The target is probable L-asparaginase (ansA) from Deinococcus radiodurans.

Target sequence: MPASLPRLALIHTGGTIASRPSPDGRGLTPQTPPALPGLEGVQVSEHQPFNLPSPHVTPAHMQQLAHLIEQLAGGHDAVVVTHGTDTLEETAFFLHLCLPAGLPVVLTGSMRHAEEVSWDGPGNLLDAAQVALCPQTAGRGPLVVFGGDIFDARTVTKVHTSAVDAFGGYPGPIGRIDRTAAGPQVHYFARPEPRPTFRPVTLERRVEILYAYAGWQGEGYAGALERADGLVIAALGTGNLPPELLPLIAATDKPVVLATRTHAGPILPVYGYAGGGATLVEAGAIPASFLNAHKARLLLLVLLNLGASREDIRRVFTQGVF

Starting binder sequence: SDETLRRLIWEAFDLITEALELLDKGDPQTAIKMLQEALDTAQDAISEAEELGNPEMIQYAEQLVDMAQELLEEARQRLE

Predicted starting complex, target first:
Amino acid sequence: MPASLPRLALIHTGGTIASRPSPDGRGLTPQTPPALPGLEGVQVSEHQPFNLPSPHVTPAHMQQLAHLIEQLAGGHDAVVVTHGTDTLEETAFFLHLCLPAGLPVVLTGSMRHAEEVSWDGPGNLLDAAQVALCPQTAGRGPLVVFGGDIFDARTVTKVHTSAVDAFGGYPGPIGRIDRTAAGPQVHYFARPEPRPTFRPVTLERRVEILYAYAGWQGEGYAGALERADGLVIAALGTGNLPPELLPLIAATDKPVVLATRTHAGPILPVYGYAGGGATLVEAGAIPASFLNAHKARLLLLVLLNLGASREDIRRVFTQGVF
Amino acid sequence: SDETLRRLIWEAFDLITEALELLDKGDPQTAIKMLQEALDTAQDAISEAEELGNPEMIQYAEQLVDMAQELLEEARQRLE
């Protein structure tokens, strides 16, 4: 029996990969989405639910994208999403939370535009497509492919503003794609992990982020808490705050999640001084595990929209079931 | 009530997550017990959400049923 060709959905959302210098000299503007470089033996459908620079992308756009991917799943073997790099990691994590792991979904973008020497769009796009179609990718959930590295959506982050190899994270990539004389080779360093999905119908809840710094006395905390259904604080080091925050956190039943402003590493609530992480957790704060502040915000947002109690939220964050 | 529905949803979720860990650790027999309970709990959540007229929670409870059923099938295959 003749085998059908693999079916790839290519979803464009914008970003530098889809931008060119305008003819009038006003800088980069959204343009025609990039063409997929020669990928033989694959049926490609193209979709563009929106065309935005990534700073304009919201959780509602991420949910719209999740719905589109679900609609495409019955007719496709894999999905590639092009996305601007500033919030790509947030969209990847949102999709990780909300989509089942069965259909491969790979996100990518570019640091350079099509008119730059050695622009990275075609390579990233081809790599993303080949990773998405690789049999070993099944069951891993949404991934980010950039510069030949394959990243887990939970940990990937943009670590440089302008370098072509702008993506990293702790503990680092979970795989690679390399090209050989025999074709592309995809290697994974970790097994797929099964996980539940979280699928809110609406995103009405509000989560705000506060950023700790030397000498912070809680400025903005009361106003943010009043407006929000939950907070994330990008705390110091392993999850420490100035002493003024301790009674404030103790006084609320709303979830307050501690992420770190440190580049890498989990929240470790071991310090017992006033505002030390042990005291904050005792007062009711929720350690974000290894999630950075903006990913912790997305998880908290999703859980609040699913009606999770503060104790349900603590359990999800601390057990790492996401 | 809304509180009952929320409790059923998150109880089913907890049972599924424990079962996932048990499958990863190679204990499919215990996982099956938890998944049977998760399935029953999620089905009760569907009934509660229908009584409340909450279509958003019906959809999520159905998703939990689907998850539990798929994992039950996997766990039973591991015993064979």
């Amino acid at each position: 029996m003749p085998a059908s060709l693999p079916r790839l959905a290519l979803i464009h959302t914008g970003g530098t990969i889809a931008s060119r210098p305008s003819p009038d000299g006003r800088g980069l503007t959204p343009q025609t989405p990039p063409a997929l470089p020669g990928l033989e033996g694959v049926q490609v459908s193209e979709h563009q639910p929106f065309n935005l620079p990534s700073p304009h992308v919201t959780p509602a756009h991420m949910q719209q994208l999740a719905h589109l991917i679900e609609q495409l799943a019955g007719g496709h073997d894999a999905v590639v999403v092009t996305h601007g790099t500033d919030t790509l990691e947030e969209t990847a994590f949102f999709l990780h939370l909300c989509l089942p792991a069965g259909l491969p979904v790979v996100l990518t973008g570019s640091m350079r535009h099509a008119e730059e020497v050695s622009w990275d769009g075609p390579g990233n796009l081809l790599d993303a497509a080949q990773v998405a179609l690789c049999p070993q990718t099944a069951g891993r959930g949404p991934l980010v492919v950039f510069g030949g590295d394959i990243f887990d959506a939970r940990t990937v982050t943009k670590v440089h503003t302008s370098a072509v190899d702008a993506f990293g994270g702790y503990p680092g990539p979970i795989g690679r794609i390399d090209r050989t004389a025999a074709g592309p080779q995809v290697h994974y360093f970790a097994r797929p992990e099964p996980r539940p999905t979280f699928r809110p119908v609406t995103l009405e809840r509000r989560v705000e982020i506060l950023y700790a710094y030397a000498g912070w006395q809680g400025e903005g905390y009361a106003g943010a808490l009043e407006r929000a259904d939950g907070l994330v604080i990008a705390a110091l080091g392993t999850g420490n705050l100035p002493p003024e925050l301790l009674p404030l956190i103790a006084a609320t039943d709303k979830p307050v999640v501690l992420a770190t402003r440190t580049h890498a590493g989990p929240i470790l609530p071991v310090y017992g001084y006033a505002g030390g992480g042990a005291t904050l957790v005792e007062a009711g704060a929720i350690p974000a595990s290894f999630l950075n502040a903006h990913k912790a915000r997305l998880l908290l947002l999703v859980l609040l929209n699913l009606g999770a109690s503060r104790e349900d939220i603590r359990r999800v964050f601390t057990q790492g079931v996401f | 009530s809304d509180e009952t529905l929320r409790r059923l949803i998150w109880e089913a979720f907890d049972l599924i997550t424990e079962a996932l860990e048990l499958l990863d650790k190679g204990d499919p027999q215990t996982a099956i017990k938890m998944l049977q309970e998760a399935l029953d709990t999620a089905q009760d959540a569907i009934s509660e959400a229908e009584e409340l007229g909450n279509p958003e929670m019906i959809q999520y409870a159905e998703q939990l049923v689907d998850m539990a059923q798929e994992l039950l099938e996997e766990a039973r295959q591991r015993l064979e």

The structures and binding outcomes described here are all predictions, with no experimental measurements behind them.

## Step 1: Tyr60Phe

Problem: Tyr60Phe removes a hydroxyl group from helix 3 of the starting binder. What happens to computed binding?

Solution: It stays about the same. Neither version settles into a reliable position on the target, so the comparison says little about the hydroxyl's value. The starting design remains the current lead.

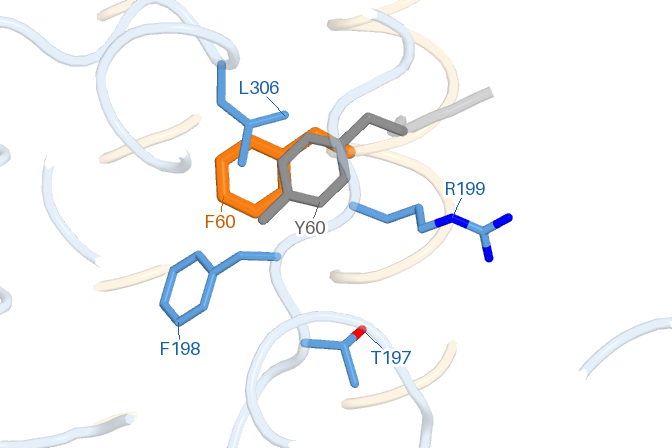
Tyr60Phe, with the old side chain in gray, the new one in orange, and target residues Thr197, Phe198, Arg199 and Leu306 in blue. Here and below, any dashes link polar atoms that lie close in one sampled model; the text goes by what most predictions agree on, which may be fewer bonds.

## Step 2: Gln63Trp

Problem: Gln63Trp replaces an amide on binder helix 3 with a large aromatic group. How does predicted affinity respond?

Solution: It rises. The binder previously had no dependable pose, but now docks with Trp63 against target Thr197 and Arg199. The broad indole ring probably gives this target loop more packing surface than glutamine can. The mutation is carried forward.

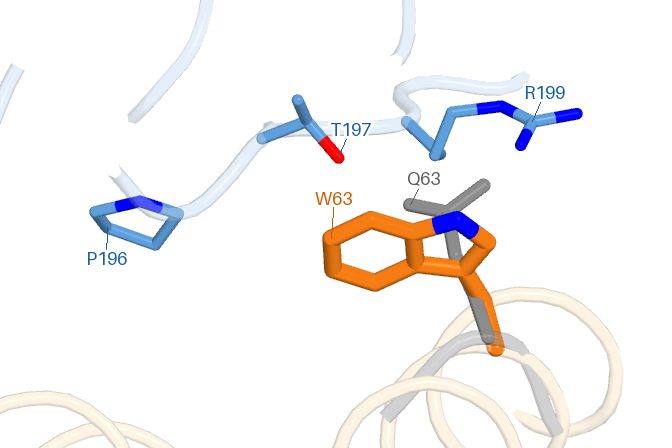
Gln63Trp with target Pro196, Thr197 and Arg199.

## Step 3: Phe13Ala

Problem: On binder helix 1, Phe13Ala trims an aromatic side chain to a methyl group. What is the expected effect?

Solution: The mutation is predicted to destabilize the complex greatly. Phe13 rests against target Pro196, Phe198 and Val316, whereas the alanine variant cannot be placed with confidence. A methyl group is probably too small to cover this hydrophobic patch. Phe13 stays.

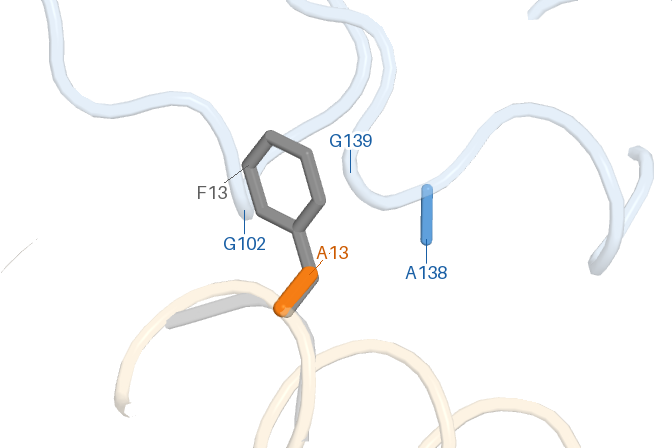
Phe13Ala, with the previous binder overlaid on the new pose and target Gly102, Ala138 and Gly139 drawn.

## Step 4: Gln59Glu

Problem: Gln59Glu adds a negative charge to binder helix 3 with little change in shape. How does the modelled interaction change?

Solution: It gets much stronger. Gln59 touches only target Val201. Glu59 keeps that contact, lies against target Arg199 and forms a salt bridge with it, a charge pairing that likely explains much of the gain. Elsewhere, binder Trp63 gains a hydrogen bond to target Thr197, while binder Glu56 loses contact with target Thr202. The current lead now carries Glu59 and Trp63.

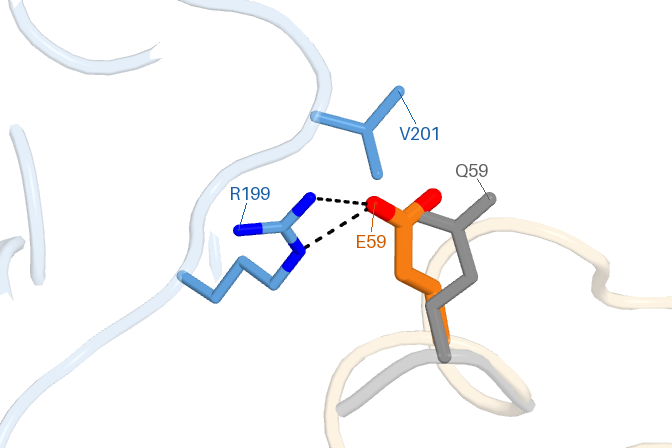
Gln59Glu with target Arg199 and Val201.

## Step 5: Thr17Gly

Problem: Thr17Gly removes a side chain from binder helix 1. Which way does computed binding move, if at all?

Solution: It goes down sharply. Thr17 leans on target Val321, and with glycine no convincing pose emerges. Lost packing and glycine's tendency to loosen helices may both contribute. The current lead is unchanged.

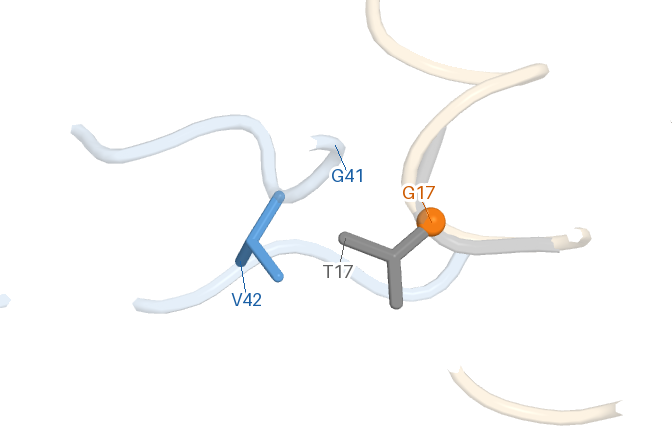
Thr17Gly, with the previous binder overlaid on the new pose and target Gly41 and Val42 drawn.

## Step 6: Thr17Tyr

Problem: Thr17Tyr puts an aromatic ring at the same binder position. What does predicted affinity do?

Solution: It falls steeply. Threonine fits against target Val321, but tyrosine leaves the binder's placement uncertain. The ring may be too bulky for the space between helix and target. The mutation is set aside.

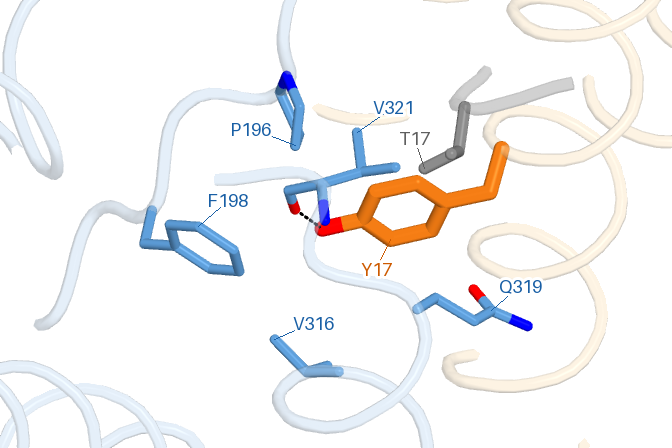
Thr17Tyr with target Pro196, Phe198, Val316, Gln319 and Val321.

## Step 7: Asp24Asn

Problem: Asp24Asn turns an acid near the end of binder helix 1 into a neutral amide. How does the modelled interaction fare?

Solution: It gets much weaker. Asp24 only grazes target Arg191, yet the asparagine variant has no reliable pose. So slight a contact does not explain so large a loss, although longer-range attraction between the opposite charges may matter. Asp24 is retained.

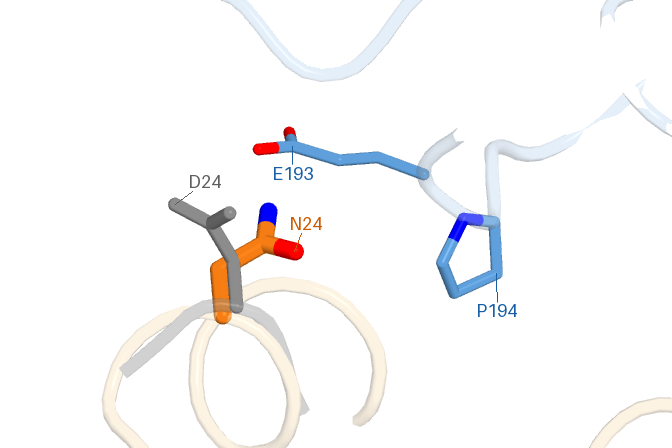
Asp24Asn, with the previous binder overlaid on the new pose and target Glu193 and Pro194 drawn.

## Step 8: Tyr60Val

Problem: Tyr60Val exchanges a ring on binder helix 3 for a short, branched side chain. What follows?

Solution: Computed binding goes down a long way. Tyr60 hydrogen-bonds to the backbone of target Thr197 and nestles against target Phe198, Arg199 and Leu306. With valine, which probably cannot span these partners, confident docking is lost. Phenylalanine made little difference in step 1, but that binder had no dependable pose to lose, so the roles of ring and hydroxyl remain unseparated. Tyr60 stays.

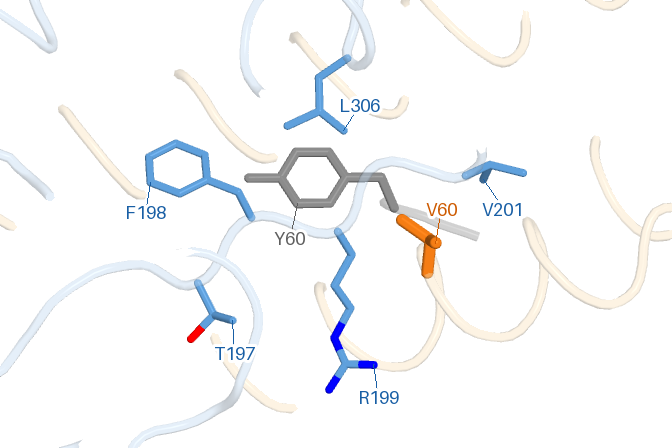
Tyr60Val with target Thr197, Phe198, Arg199, Val201 and Leu306.

## Step 9: Thr17Ala

Problem: Thr17Ala leaves a single methyl group at this position on binder helix 1. What is the expected effect?

Solution: The mutation is predicted to stabilize the complex. Where threonine contacts only target Val321, alanine meets both Val321 and Pro196. Binder Trp63 also gains contact with target Leu99. A small, nonpolar residue that favors helices plausibly lets the binder sit more snugly. Ala17 joins Glu59 and Trp63 in the current lead.

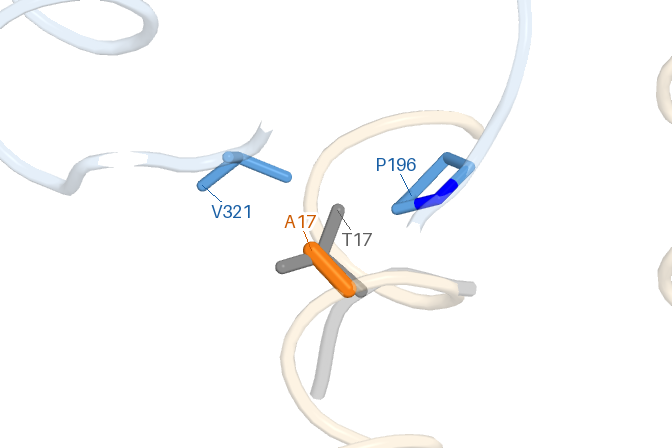
Thr17Ala with target Pro196 and Val321.

## Step 10: Ala17Ser

Problem: Ala17Ser adds a hydroxyl to that binder methyl group. How does the design fare?

Solution: Predicted affinity falls by a wide margin. Ala17 sits against target Pro196 and Val321, while the serine variant finds no well-defined position. A hydroxyl probably suits these nonpolar neighbors poorly. Threonine has one too, but its additional methyl group may explain why it is tolerated. Ala17 is kept.

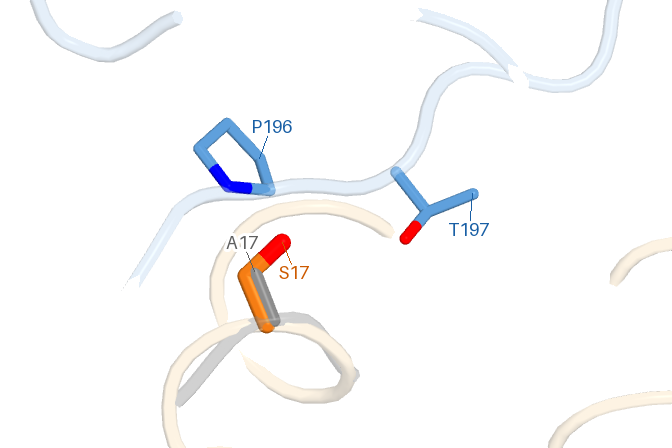
Ala17Ser, with the previous binder overlaid on the new pose and target Pro196 and Thr197 drawn.

## Step 11: Trp63Asp

Problem: Trp63Asp swaps the indole on binder helix 3 for a short acid. What happens to the modelled interaction?

Solution: It gets far weaker. Trp63 spreads across target Glu70, Leu99, Pro100 and Arg199 and hydrogen-bonds to target Thr197. Asp63 makes only a salt bridge with Arg199.

Other contacts shift as well. Binder Leu20 gains target Val321, and binder Leu71 and Glu74 reach target Pro194. Meanwhile, binder Trp10, Phe13 and Ile16 lose target Phe198, Val321 and Pro196, respectively. The new contacts apparently cannot replace the ring's broad packing, and Trp63 stays.

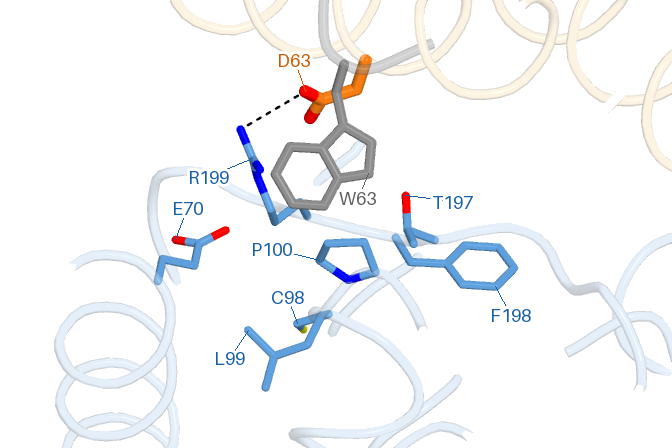
Trp63Asp with target Glu70, Leu99, Pro100, Thr197 and Arg199.

## Step 12: Met67Ser

Problem: Met67Ser replaces a long, nonpolar side chain on binder helix 3 with a small, polar one. How does computed binding respond?

Solution: It goes down. Met67 covers target Pro196 and Thr197, whereas serine makes no lasting contact, presumably for lack of reach. Binder Ile16, Glu59 and Trp63 also lose packing against target Pro196, Arg199 and Glu70, respectively. Binder Asp14 gains contact with target Arg315, and binder Glu56 hydrogen-bonds to target Thr202, but these additions appear insufficient. The current lead keeps Met67.

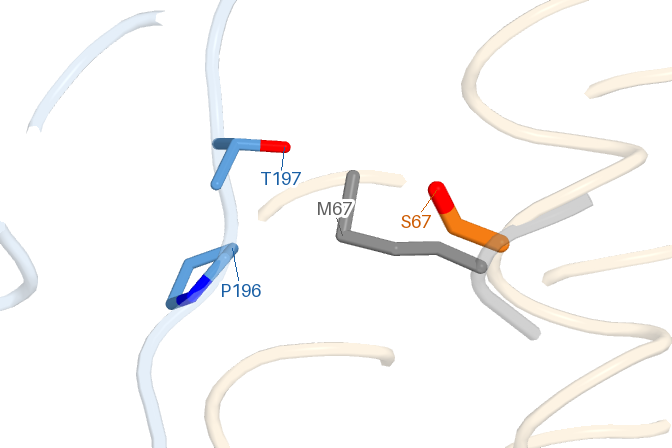
Met67Ser with target Pro196 and Thr197.

## Step 13: Trp10Met

Problem: Trp10Met trades a rigid ring system on binder helix 1 for a flexible hydrophobic chain. What is the expected effect?

Solution: The trade is predicted to destabilize the complex severely. Trp10 contacts target Phe198, Leu303, Leu306, Ala308 and Asp312, and the methionine variant cannot be docked reliably. Hydrophobicity alone seems inadequate here, suggesting that the indole's size and flat shape matter. Trp10 remains.

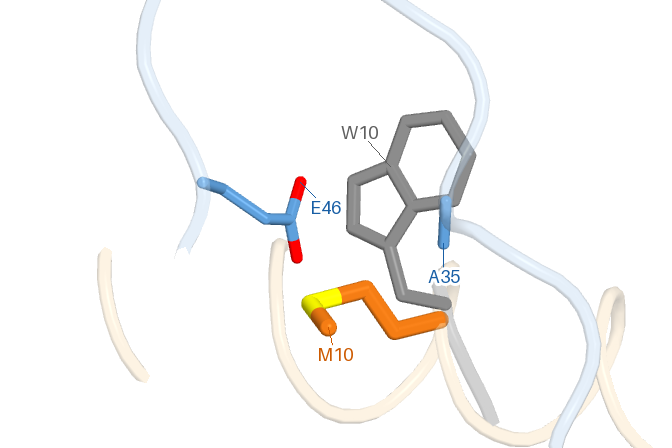
Trp10Met, with the previous binder overlaid on the new pose and target Ala35 and Glu46 drawn.

## Step 14: Glu56Asp

Problem: Glu56Asp shortens a side chain on binder helix 3 by one carbon and preserves its charge. What does predicted affinity do?

Solution: It falls sharply. Glu56 lies against target Val201, while aspartate leaves the pose unresolved. That contact alone hardly explains the size of the effect, though aspartate's shorter reach and lower helix propensity could contribute. Glu56 is retained.

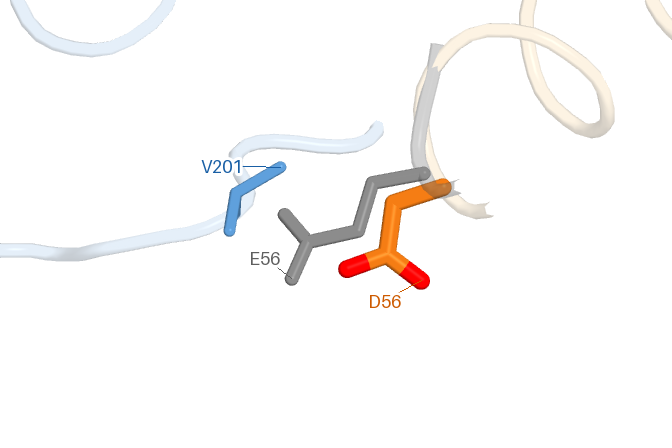
Glu56Asp, with the previous binder overlaid on the new pose and target Val201 drawn.

## The resulting design

The best design overall is the one from step 9, combining Thr17Ala, Gln59Glu and Gln63Trp. Its predicted affinity is far above that of the starting binder, and its interface is modelled with confidence.

Final binder sequence: SDETLRRLIWEAFDLIAEALELLDKGDPQTAIKMLQEALDTAQDAISEAEELGNPEMIEYAEWLVDMAQELLEEARQRLE

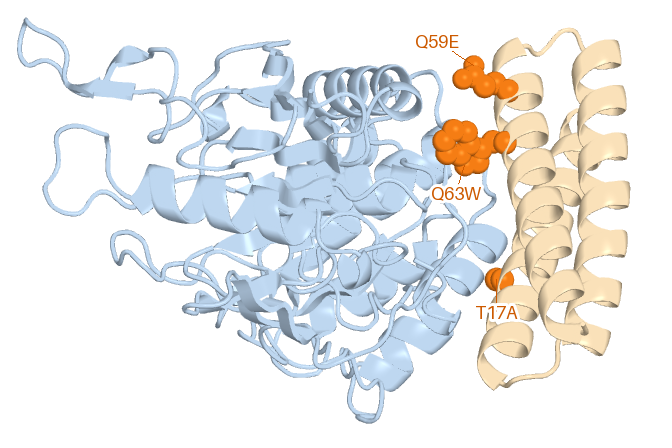
The whole final complex, with the target in pale blue, the binder in pale orange, and side chains that differ from the start as orange spheres.

## What this target wants

The predictions favor a binder whose helices 1 and 3 present large aromatic side chains around the target loop from Pro196 to Arg199. Binder Trp10, Phe13 and Tyr60 all meet target Phe198, while binder Trp63 extends to target Leu99 and Pro100. Binder position 67 does better with a long, nonpolar methionine than with serine. Position 17 prefers a small, nonpolar residue, with alanine the best of those tried.

Around this core, the predictions favor acids on the binder: Glu59 pairs with target Arg199, Asp24 forms a salt bridge with target Arg191 in the final model, and Glu56 rests on target Val201. Binder Arg6 and Asp14 also pair with target Asp312 and Arg315, respectively, although no step tests them.

The changes to avoid, according to these models, are replacing the aromatic anchors with smaller nonaromatic residues, even in exchange for a salt bridge; placing glycine, serine or tyrosine at position 17; neutralizing Asp24; and shortening Glu56 or Met67.